User: The target is ribosome hibernation promoting factor from Myxococcota, and the binder is a nanobody. Each chain is numbered sequentially from its first residue.
Target: MEIQHTAKDFELTDAIRGYAEEKFGKACSQLDGFSGIRLHLTYEQIGHSNHGDNQGCTAILFVPNSEPLKAEEATSDLYATIDAAAKDIERQVRRYREKHIERQQRGG
Starting binder: QVQLVESGGGLVQAGGSLRLSCAASRSIDNIIAMGWYRQAPGKQRELVADILIFGSTGYADSVKGRFTIARDNAKNTAYLQMNSLKPEDTAVYYCNALLLRRRVVDLWGQGTQVTVSS

Predicted starting complex, target first:
């Protein structure tokens, strides 16, 4: 799975990148063996407010034969935000696989 | 206001080719991806091809090897080259752009008809 990381007014450390790649790799594991799976992750410190949930993560998962799967999450802790976004993506991947995989695979 | 405008649709015989173009009415900032979708009568809209800003492409299984998506970065324009067209490719083709502003926003074109006669 190809993963692109984008940071908006935010320093993306190797620790954050590695954590996200592990969590989203697991979240998308039901798509192992699919071609054309691409993930775009955006990290952001949201706004001027210090009211809690200012650590944002947006995940856009490009999948075959369907519109991209999207998760937008924010909490006060970026690692918690990544967990929430990955869990949201995992739920959407399960629904996507239920609807499409039996019909879209050829030669299996 | 930004609008996506498709062009290049029409009637073509099976085995023929068409090139679709999608242009923004104004310059667009923060594009993540552009793509082409199609909808045939009585069917749901389906992804045909997409291209990410960094150049990665994806195709529906039904069009691989026949269709090619490309993007002109300078003009925020996407192209869909459609070769070896089949009657099954008959549909309204829609351009889409994904933007990252404060949140992810989809822009959609009005669609262009492609009809492939046997």
């Amino acid at each position: 799975m190809e993963i692109q990381h984008t940071a908006k007014d935010f320093e993306l450390t190797d620790a954050i990148r590695g954590y996200a790649e592990e969590k989203f790799g697991k979240a998308c594991s039901q798509l192992d063996g699919f071609s054309g799976i691409r993930l775009h992750l955006t990290y952001e410190q949201i706004g001027h407010s210090n009211h809690g949930d200012n650590q944002g993560c947006t995940a856009i998962l490009f999948v075959p034969n369907s519109e991209p799967l999207k998760a937008e999450e924010a909490t006060s802790d970026l690692y918690a935000t990544i967990d929430a976004a990955a869990k949201d993506i995992e739920r959407q991947v399960r629904r996507y696989r239920e609807k499409h995989i039996e019909r879209q695979q050829r030669g299996g | 206001q930004v609008q996506l405008v498709e062009s290049g649709g029409g009637l073509v015989q099976a085995g023929g080719s068409l090139r679709l173009s999608c242009a923004a009415s104004r310059s667009i900032d923060n594009i993540i991806a552009m793509g082409w979708y199609r909808q045939a009568p009585g069917k749901q809209r389906e992804l045909v091809a997409d291209i990410l800003i960094f150049g990665s492409t994806g195709y529906a299984d039904s069009v691989k090897g026949r269709f090619t998506i490309a993007r002109d970065n300078a003009k925020n324009t996407a192209y869909l080259q459609m070769n070896s067209l089949k009657p099954e490719d008959t549909a309204v083709y829609y351009c889409n752009a994904l933007l990252l502003r404060r949140r992810v926003v989809d822009l959609w074109g009005q669609g262009t008809q492609v009809t492939v006669s046997s």
Each effect discussed here is read from an interface score given by a structure prediction model, so structures and outcomes alike are computed, not measured. The first round is L to T at position 52, in CDR2. L52 packs on the target's R38 and F62. What does the substitution do?

Reply: It scores above the starting design and becomes the running best. T52 still packs on F62 but no longer on R38, while the backbone of the binder's S56 gains a hydrogen bond to R38. A likely reason is that a small, partly polar side chain suits a spot between an aromatic ring and a charged residue better than a greasy one.

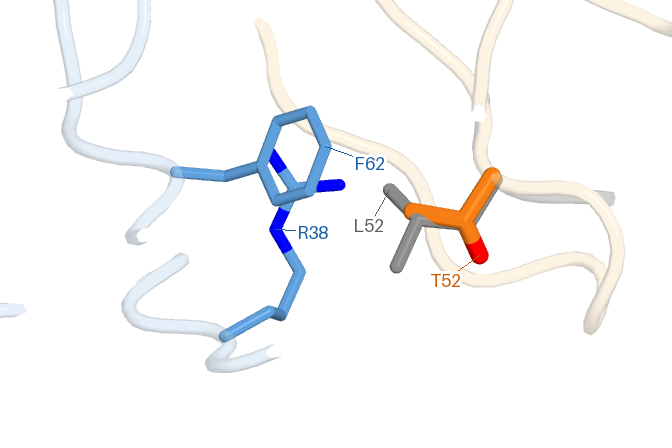
L to T at position 52, with the old side chain in gray, the new one in orange and target residues R38 and F62 in blue. Here and below, any dashes link polar atoms that lie close in one sampled model; some don't hold up in repeat predictions, and the text doesn't count them.

User: Next is V to I at position 104, in CDR3. V104 packs on the target's I60, K70 and E72, and its backbone hydrogen-bonds to E72. Does a slightly larger side chain matter?

Reply: The score hardly moves, so V104 stays. I104 keeps every one of those contacts and adds T58, and the backbone of L100 gains a hydrogen bond to K8. Swapping one hydrophobic side chain for a similar one probably changes too little to register.

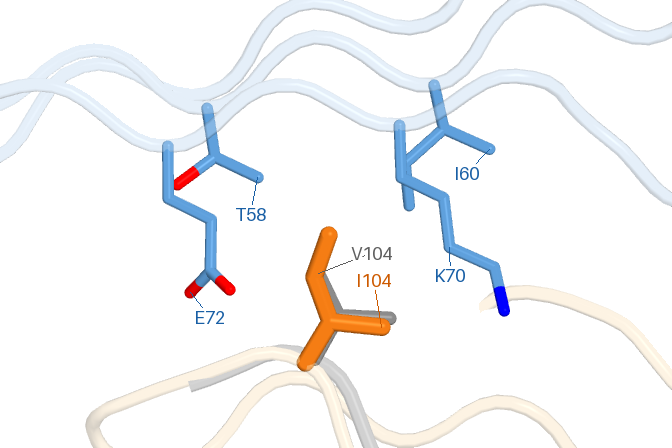
V to I at position 104, with target residues T58, I60, K70 and E72.

User: This round combines four substitutions: F to T at position 54, S to Y at 56, T to Y at 57 and V to R at 104. F54 packs on Q4. S56 hydrogen-bonds to E2, packs on R38 and bonds to it through its backbone. T57 only grazes R38, and V104 sits as before. How does the set fare?

Reply: It is far inferior by the score, and the model settles on no reliable binding pose, so there are no new contacts to read. The running best is unchanged. R104 would bring a positive charge close to the target's K70, a plausible problem, but the round cannot separate the four.

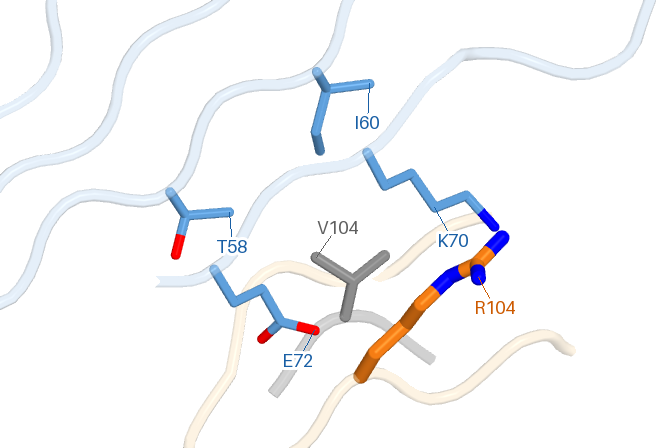
V to R at position 104, laid onto the earlier design's pose, with target residues T58, I60, K70 and E72.

User: Now F to M at position 54 alone, in CDR2, where F54 packs on Q4. Is the aromatic ring needed?

Reply: Apparently not: the variant scores level with the running best, which keeps F54. M54 packs on Q4 and also H40. Nearby, D50 now packs on F62 and T52 hydrogen-bonds to Q4, but L98 loses its contact with F62. These small gains and losses may offset each other.

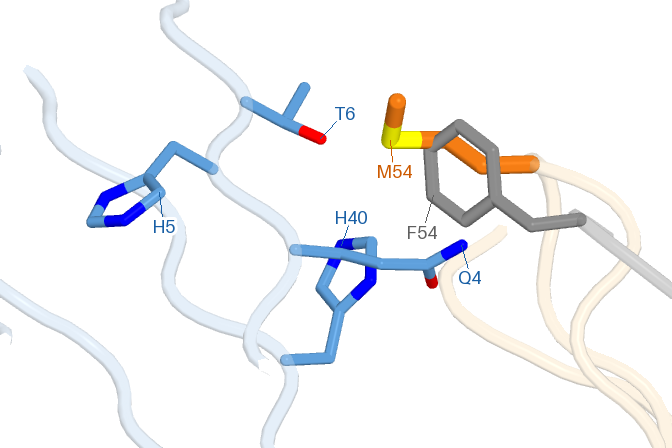
F to M at position 54, with target residues Q4, H5, T6 and H40.

User: The next round is L to E at position 98, in CDR3. L98 packs on I60 and F62. Can an acid sit there?

Reply: By the score it is far inferior, and no dependable pose emerges. L98 remains. The probable cause is a negative charge placed against two hydrophobic target residues, which offer it nothing in return.

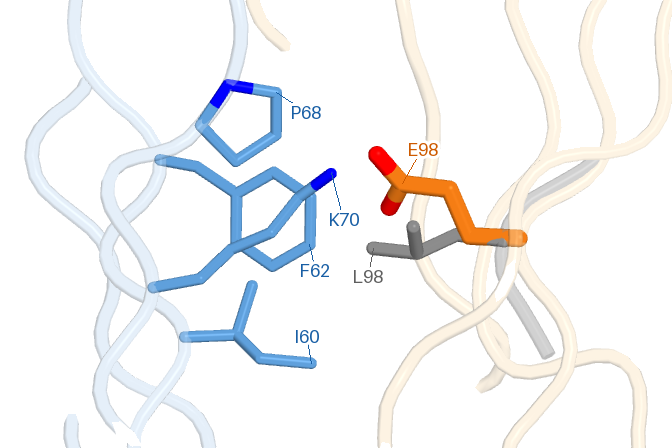
L to E at position 98, laid onto the earlier design's pose, with target residues I60, F62, P68 and K70.

User: Then four together: T to V at position 52, L to R at 98, R to E at 101 and R to Y at 103. T52 packs on F62 and L98 on I60 and F62. R101 lightly touches K8 and E44, and R103 does the same with E72. What happens?

Reply: This set also scores far below the running best, which stands, and the predicted complex has no trustworthy pose. R98 again puts a charge beside I60 and F62, so it may well contribute, but the other three changes could matter too.

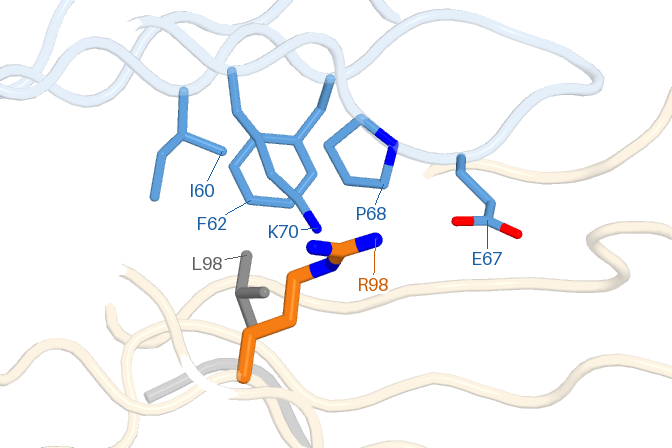
L to R at position 98, laid onto the earlier design's pose, with target residues I60, F62, E67, P68 and K70.

User: Next comes L to Y at position 100, in CDR3, where L100 packs on T42 and T58. Does a larger aromatic residue fit?

Reply: It does in the model: the variant is superior by the score and becomes the running best. Y100 packs on K8 as well as T42 and T58, and it hydrogen-bonds to E44. Tyrosine probably suits this polar patch because it offers both a broad ring and a hydroxyl.

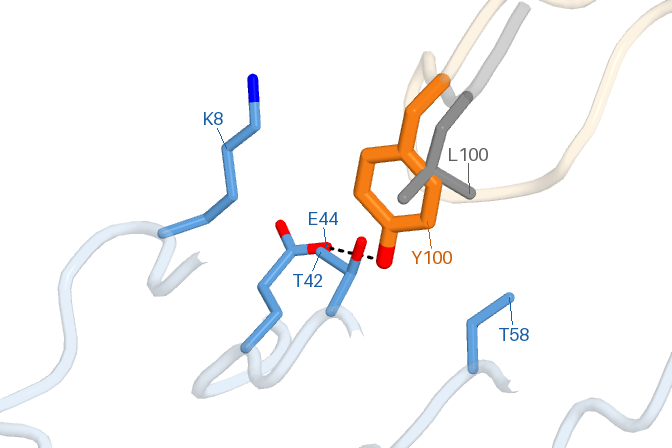
L to Y at position 100, with target residues K8, T42, E44 and T58.

User: This round is G to S at position 58, near the end of CDR2. G58 makes only slight contact with R38. Is so small a change harmless?

Reply: No, it scores far below the running best, and the pose becomes unreliable. G58 is kept. The contacts don't explain so large a drop, since glycine does little at the interface itself.

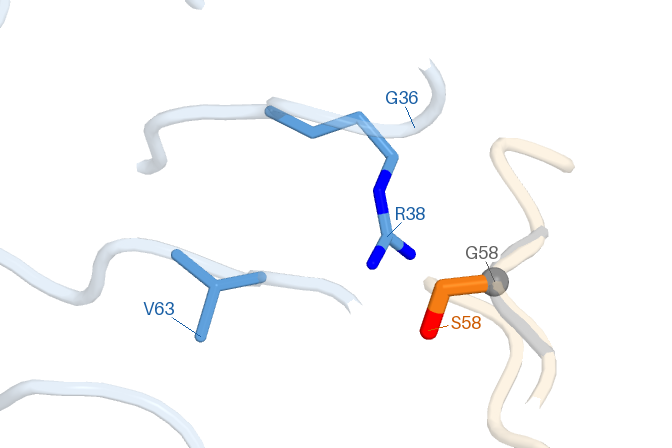
G to S at position 58, laid onto the earlier design's pose, with target residues G36, R38 and V63.

User: And G to Q at the same position, again replacing that slight touch on R38?

Reply: Q58 is far inferior as well, again without a credible pose, and G58 stays. Two different polar side chains now fail here on their own, though the contacts still give no clear reason.

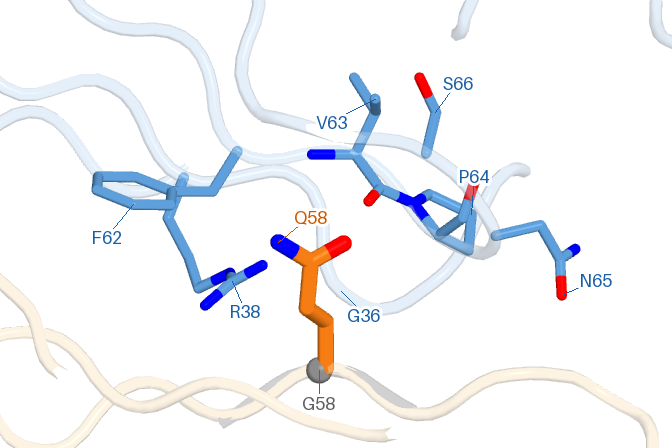
G to Q at position 58, laid onto the earlier design's pose, with target residues G36, R38, F62, V63, P64, N65 and S66.

User: V to I at position 104 returns, now alongside Y100. V104 packs on I60 and K70, with its backbone hydrogen-bonded to E72. Does the new context change the answer?

Reply: It doesn't; the two designs score about equally, and V104 is retained. I104 adds packing on T58 and E72 and keeps the backbone bond. As before, the extra bulk seems compatible with the site but not decisive by itself.

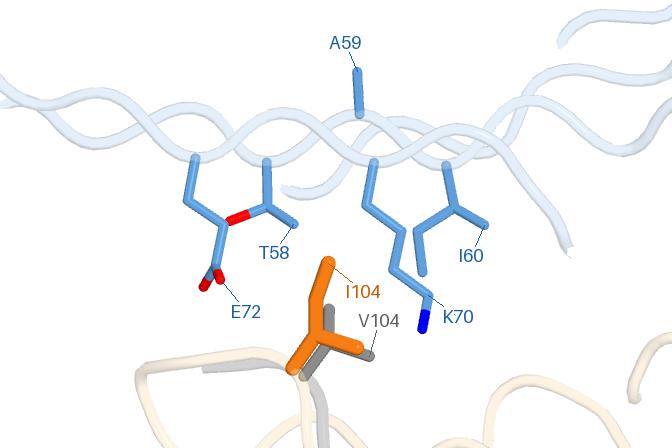
V to I at position 104, with target residues T58, A59, I60, K70 and E72.

User: The next substitution is D to Q at position 106, late in CDR3. D106 forms a salt bridge with K70. Can a neutral side chain stand in?

Reply: Not well: the variant scores below the running best, so D106 remains. Q106 loses the salt bridge and makes only passing contact with E67. Losing a negative charge that pairs with the lysine is the likely cost.

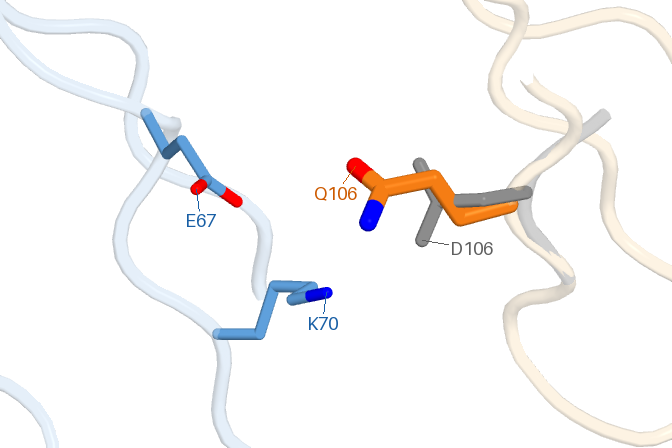
D to Q at position 106, with target residues E67 and K70.

User: Four substitutions arrive together: I to L at position 31, S to G at 56, R to H at 103 and V to I at 104. I31 has no steady contact. S56 hydrogen-bonds to E2, packs on R38 and bonds to it through its backbone. R103 lightly touches E72, and V104 sits as in the previous isoleucine round. Where does this land?

Reply: It is superior by the score, so all four are carried forward in the new running best. G56 gives up the side-chain contacts but keeps its backbone bond to R38. H103 hydrogen-bonds to E72, I104 packs on T58, I60, K70 and E72, and L31 still has no steady contact. The new bond to E72 may help, but the credit belongs to the set; I104 alone is neutral in both earlier tests.

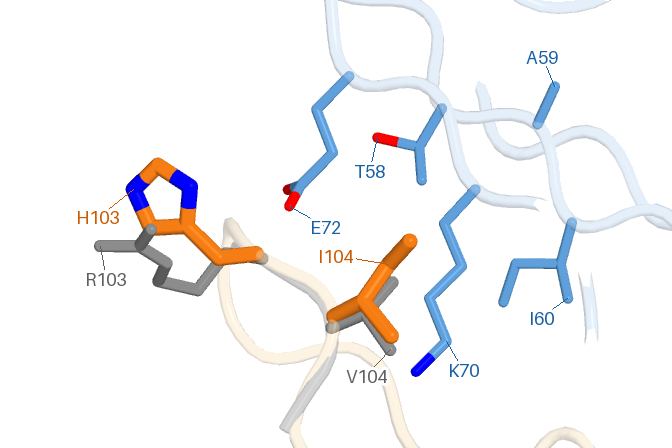
V to I at position 104 and R to H at position 103, with target residues T58, A59, I60, K70 and E72.

User: Now G to R at position 58, Y to L at 59, Y to S at 100 and R to Q at 102. G58 grazes R38, and Y59 grazes P64 and N65. Y100 packs on K8, T42, E44 and T58 and hydrogen-bonds to E44, while R102 has a salt bridge with E44. Does the interface survive?

Reply: It does, scoring about level with the running best, which is unchanged. R58 packs on F62 and its side chain hydrogen-bonds to the backbone of V63 and S66. S100 bonds to T58 and, through its backbone, to K8. Q102 packs on I46 and bonds to E44 through its backbone, L59 barely meets N65, and T57's backbone bonds to R38. Against that, D50 loses its salt bridge with R38, G56 its backbone bond there, and K64 its hydrogen bond to S35. Gains and losses plausibly cancel.

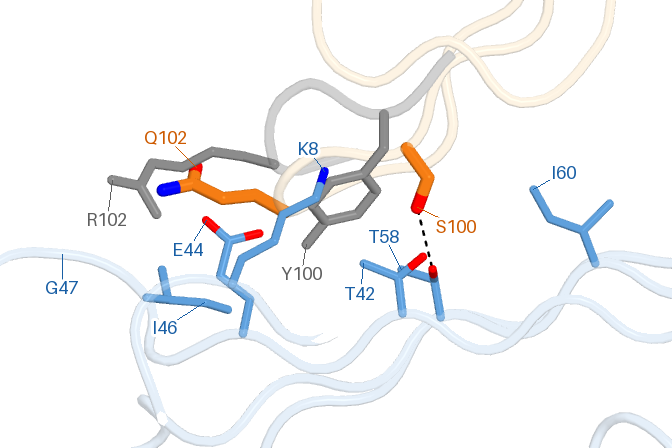
Y to S at position 100 and R to Q at position 102, with target residues K8, T42, E44, I46, G47, T58 and I60.

User: Another set: F to M at position 54, L to I at 98, Y to V at 100 and D to R at 106. F54 packs on Q4, L98 on I60 and F62, Y100 holds the K8, T42, E44 and T58 patch, and D106 pairs with K70. The result?

Reply: Far inferior by the score, with no pose to rely on, so none of the four is adopted. R106 would set a positive charge against K70, a likely liability. M54 alone is neutral earlier, but the shares of the others can't be separated.

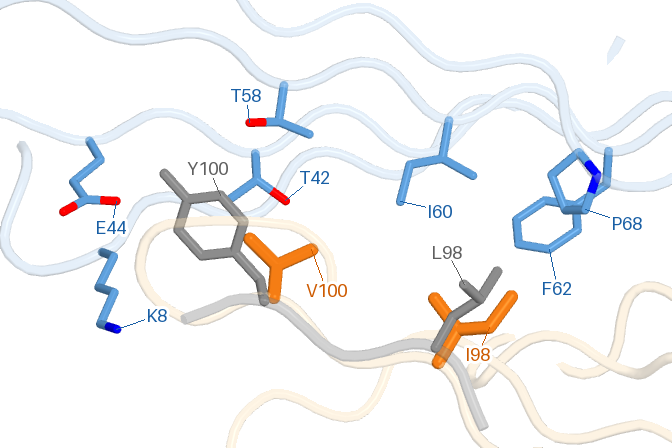
Y to V at position 100 and L to I at position 98, with target residues K8, T42, E44, T58, I60, F62 and P68.

User: Next, D to E at position 50, F to Y at 54, G to Y at 58 and I to T at 104. D50 has a salt bridge with R38, F54 packs on Q4, G58 grazes R38, and I104 packs on T58, I60, K70 and E72 with its backbone bonded to E72. Does this hold together?

Reply: The set scores far below the running best, which stands, and the pose is lost. Y58 is a reasonable suspect, given what serine and glutamine do there alone. T104 also trades a hydrophobic side chain for a smaller, more polar one, but nothing isolates either effect.

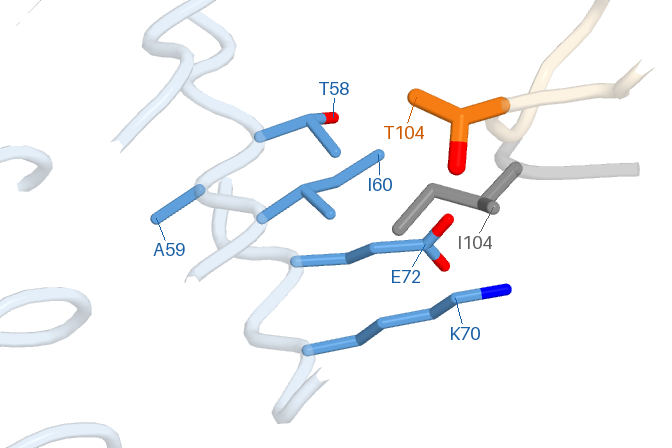
I to T at position 104, with target residues T58, A59, I60, K70 and E72.

User: Back to a single change: T to A at position 52, where T52 packs on F62. Is threonine replaceable?

Reply: Not by alanine, which is far inferior by the score; T52 stays. A52 loses F62 and only brushes R38. The smaller side chain probably reaches too little, although one lost contact seems a modest explanation for so large a fall.

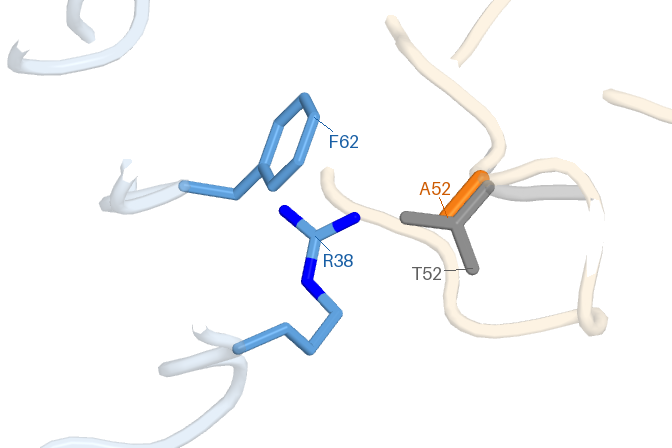
T to A at position 52, with target residues R38 and F62.

User: Then N to F at position 30, in CDR1. N30 barely reaches K8. Does an aromatic ring add anything?

Reply: Nothing the score registers: the two designs come out about even, and N30 is kept. F30 does pack on K8, but that extra contact is probably at the edge of what matters.

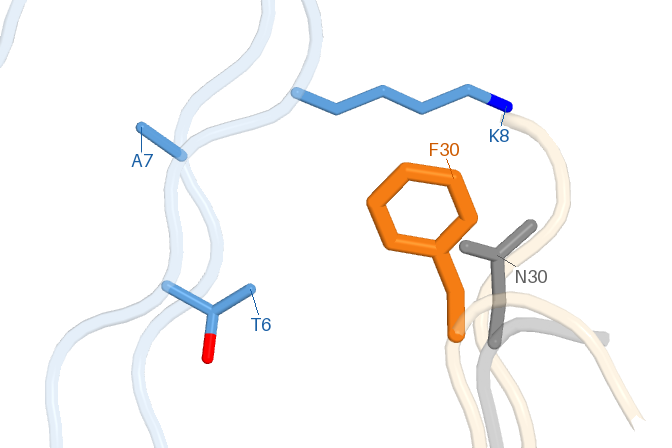
N to F at position 30, with target residues T6, A7 and K8.

User: The following round is F to Q at position 54, where F54 packs on Q4. Does a polar side chain hurt?

Reply: It makes no real difference to the score, and F54 remains. Q54 still packs on Q4. A polar partner is probably acceptable because the target residue is itself polar.

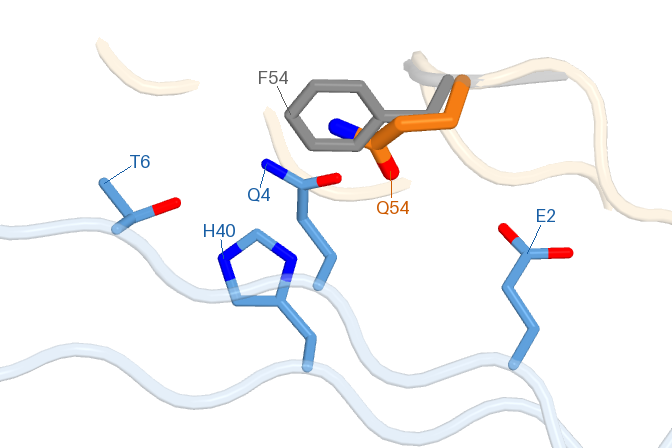
F to Q at position 54, with target residues E2, Q4, T6 and H40.

User: Now G to S at position 56, Y to D at 100, H to R at 103 and D to S at 106. G56 bonds to R38 through its backbone, Y100 packs on K8, T42, E44 and T58 and bonds to E44, H103 bonds to E72, and D106 pairs with K70. What is the outcome?

Reply: The combination scores far below the running best and yields no confident placement, so nothing changes. S56 and R103 both occur in an earlier running best, which makes D100 and S106 the likelier trouble: one puts an acid near E44, the other removes the charge facing K70. That remains an inference, as the four are not tested separately.

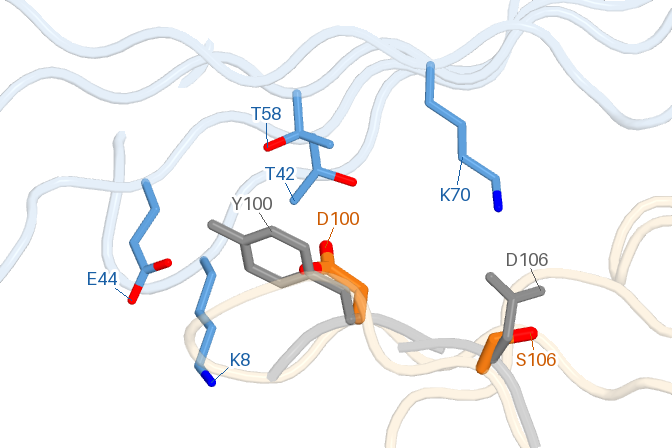
Y to D at position 100 and D to S at position 106, laid onto the earlier design's pose, with target residues K8, T42, E44, T58 and K70.

User: Which design ends up best overall?

Reply: It is the one from the round that brings in L31, G56, H103 and I104, on top of T52 and Y100. It scores far above the starting design, and its interface is predicted with confidence.
Best design: QVQLVESGGGLVQAGGSLRLSCAASRSIDNLIAMGWYRQAPGKQRELVADITIFGGTGYADSVKGRFTIARDNAKNTAYLQMNSLKPEDTAVYYCNALLYRRHIVDLWGQGTQVTVSS

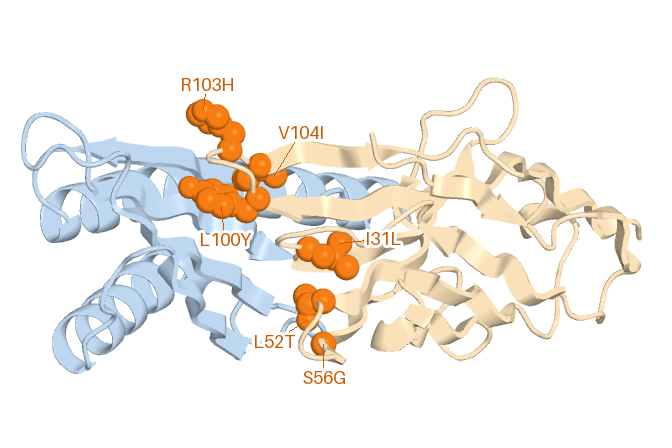
The whole final complex, with the target in pale blue, the binder in pale orange and side chains that differ from the start as orange spheres.

User: So what does this target want from a binder?

Reply: The predictions favor a hydrophobic CDR3 core edged with matched charges. L98 belongs against I60 and F62; glutamate fails there alone, and arginine fails within a set. Position 104 accepts valine or isoleucine beside I60, while arginine and threonine appear only in sets that fail.

Around that core, keep an acid at 106 to face K70, since neutral glutamine is worse. D50 and R102 pair with R38 and E44 in the best design, yet one mixed set holds its score without either salt bridge, so neither looks strictly essential. At 100, tyrosine beats leucine against K8, T42, E44 and T58. Serine is tolerated in that same mixed set, so tyrosine is favored, not required.

In CDR2, threonine at 52 suits F62 better than leucine or alanine. Glycine at 58 is the safe choice: serine and glutamine fail alone, and arginine holds up only in company. Position 54 is permissive, taking phenylalanine, methionine or glutamine, and position 30 gains nothing from an aromatic ring.

Above all, avoid placing charge against I60 and F62, or giving up the acid that faces K70. Whether any of these designs binds in reality remains unknown.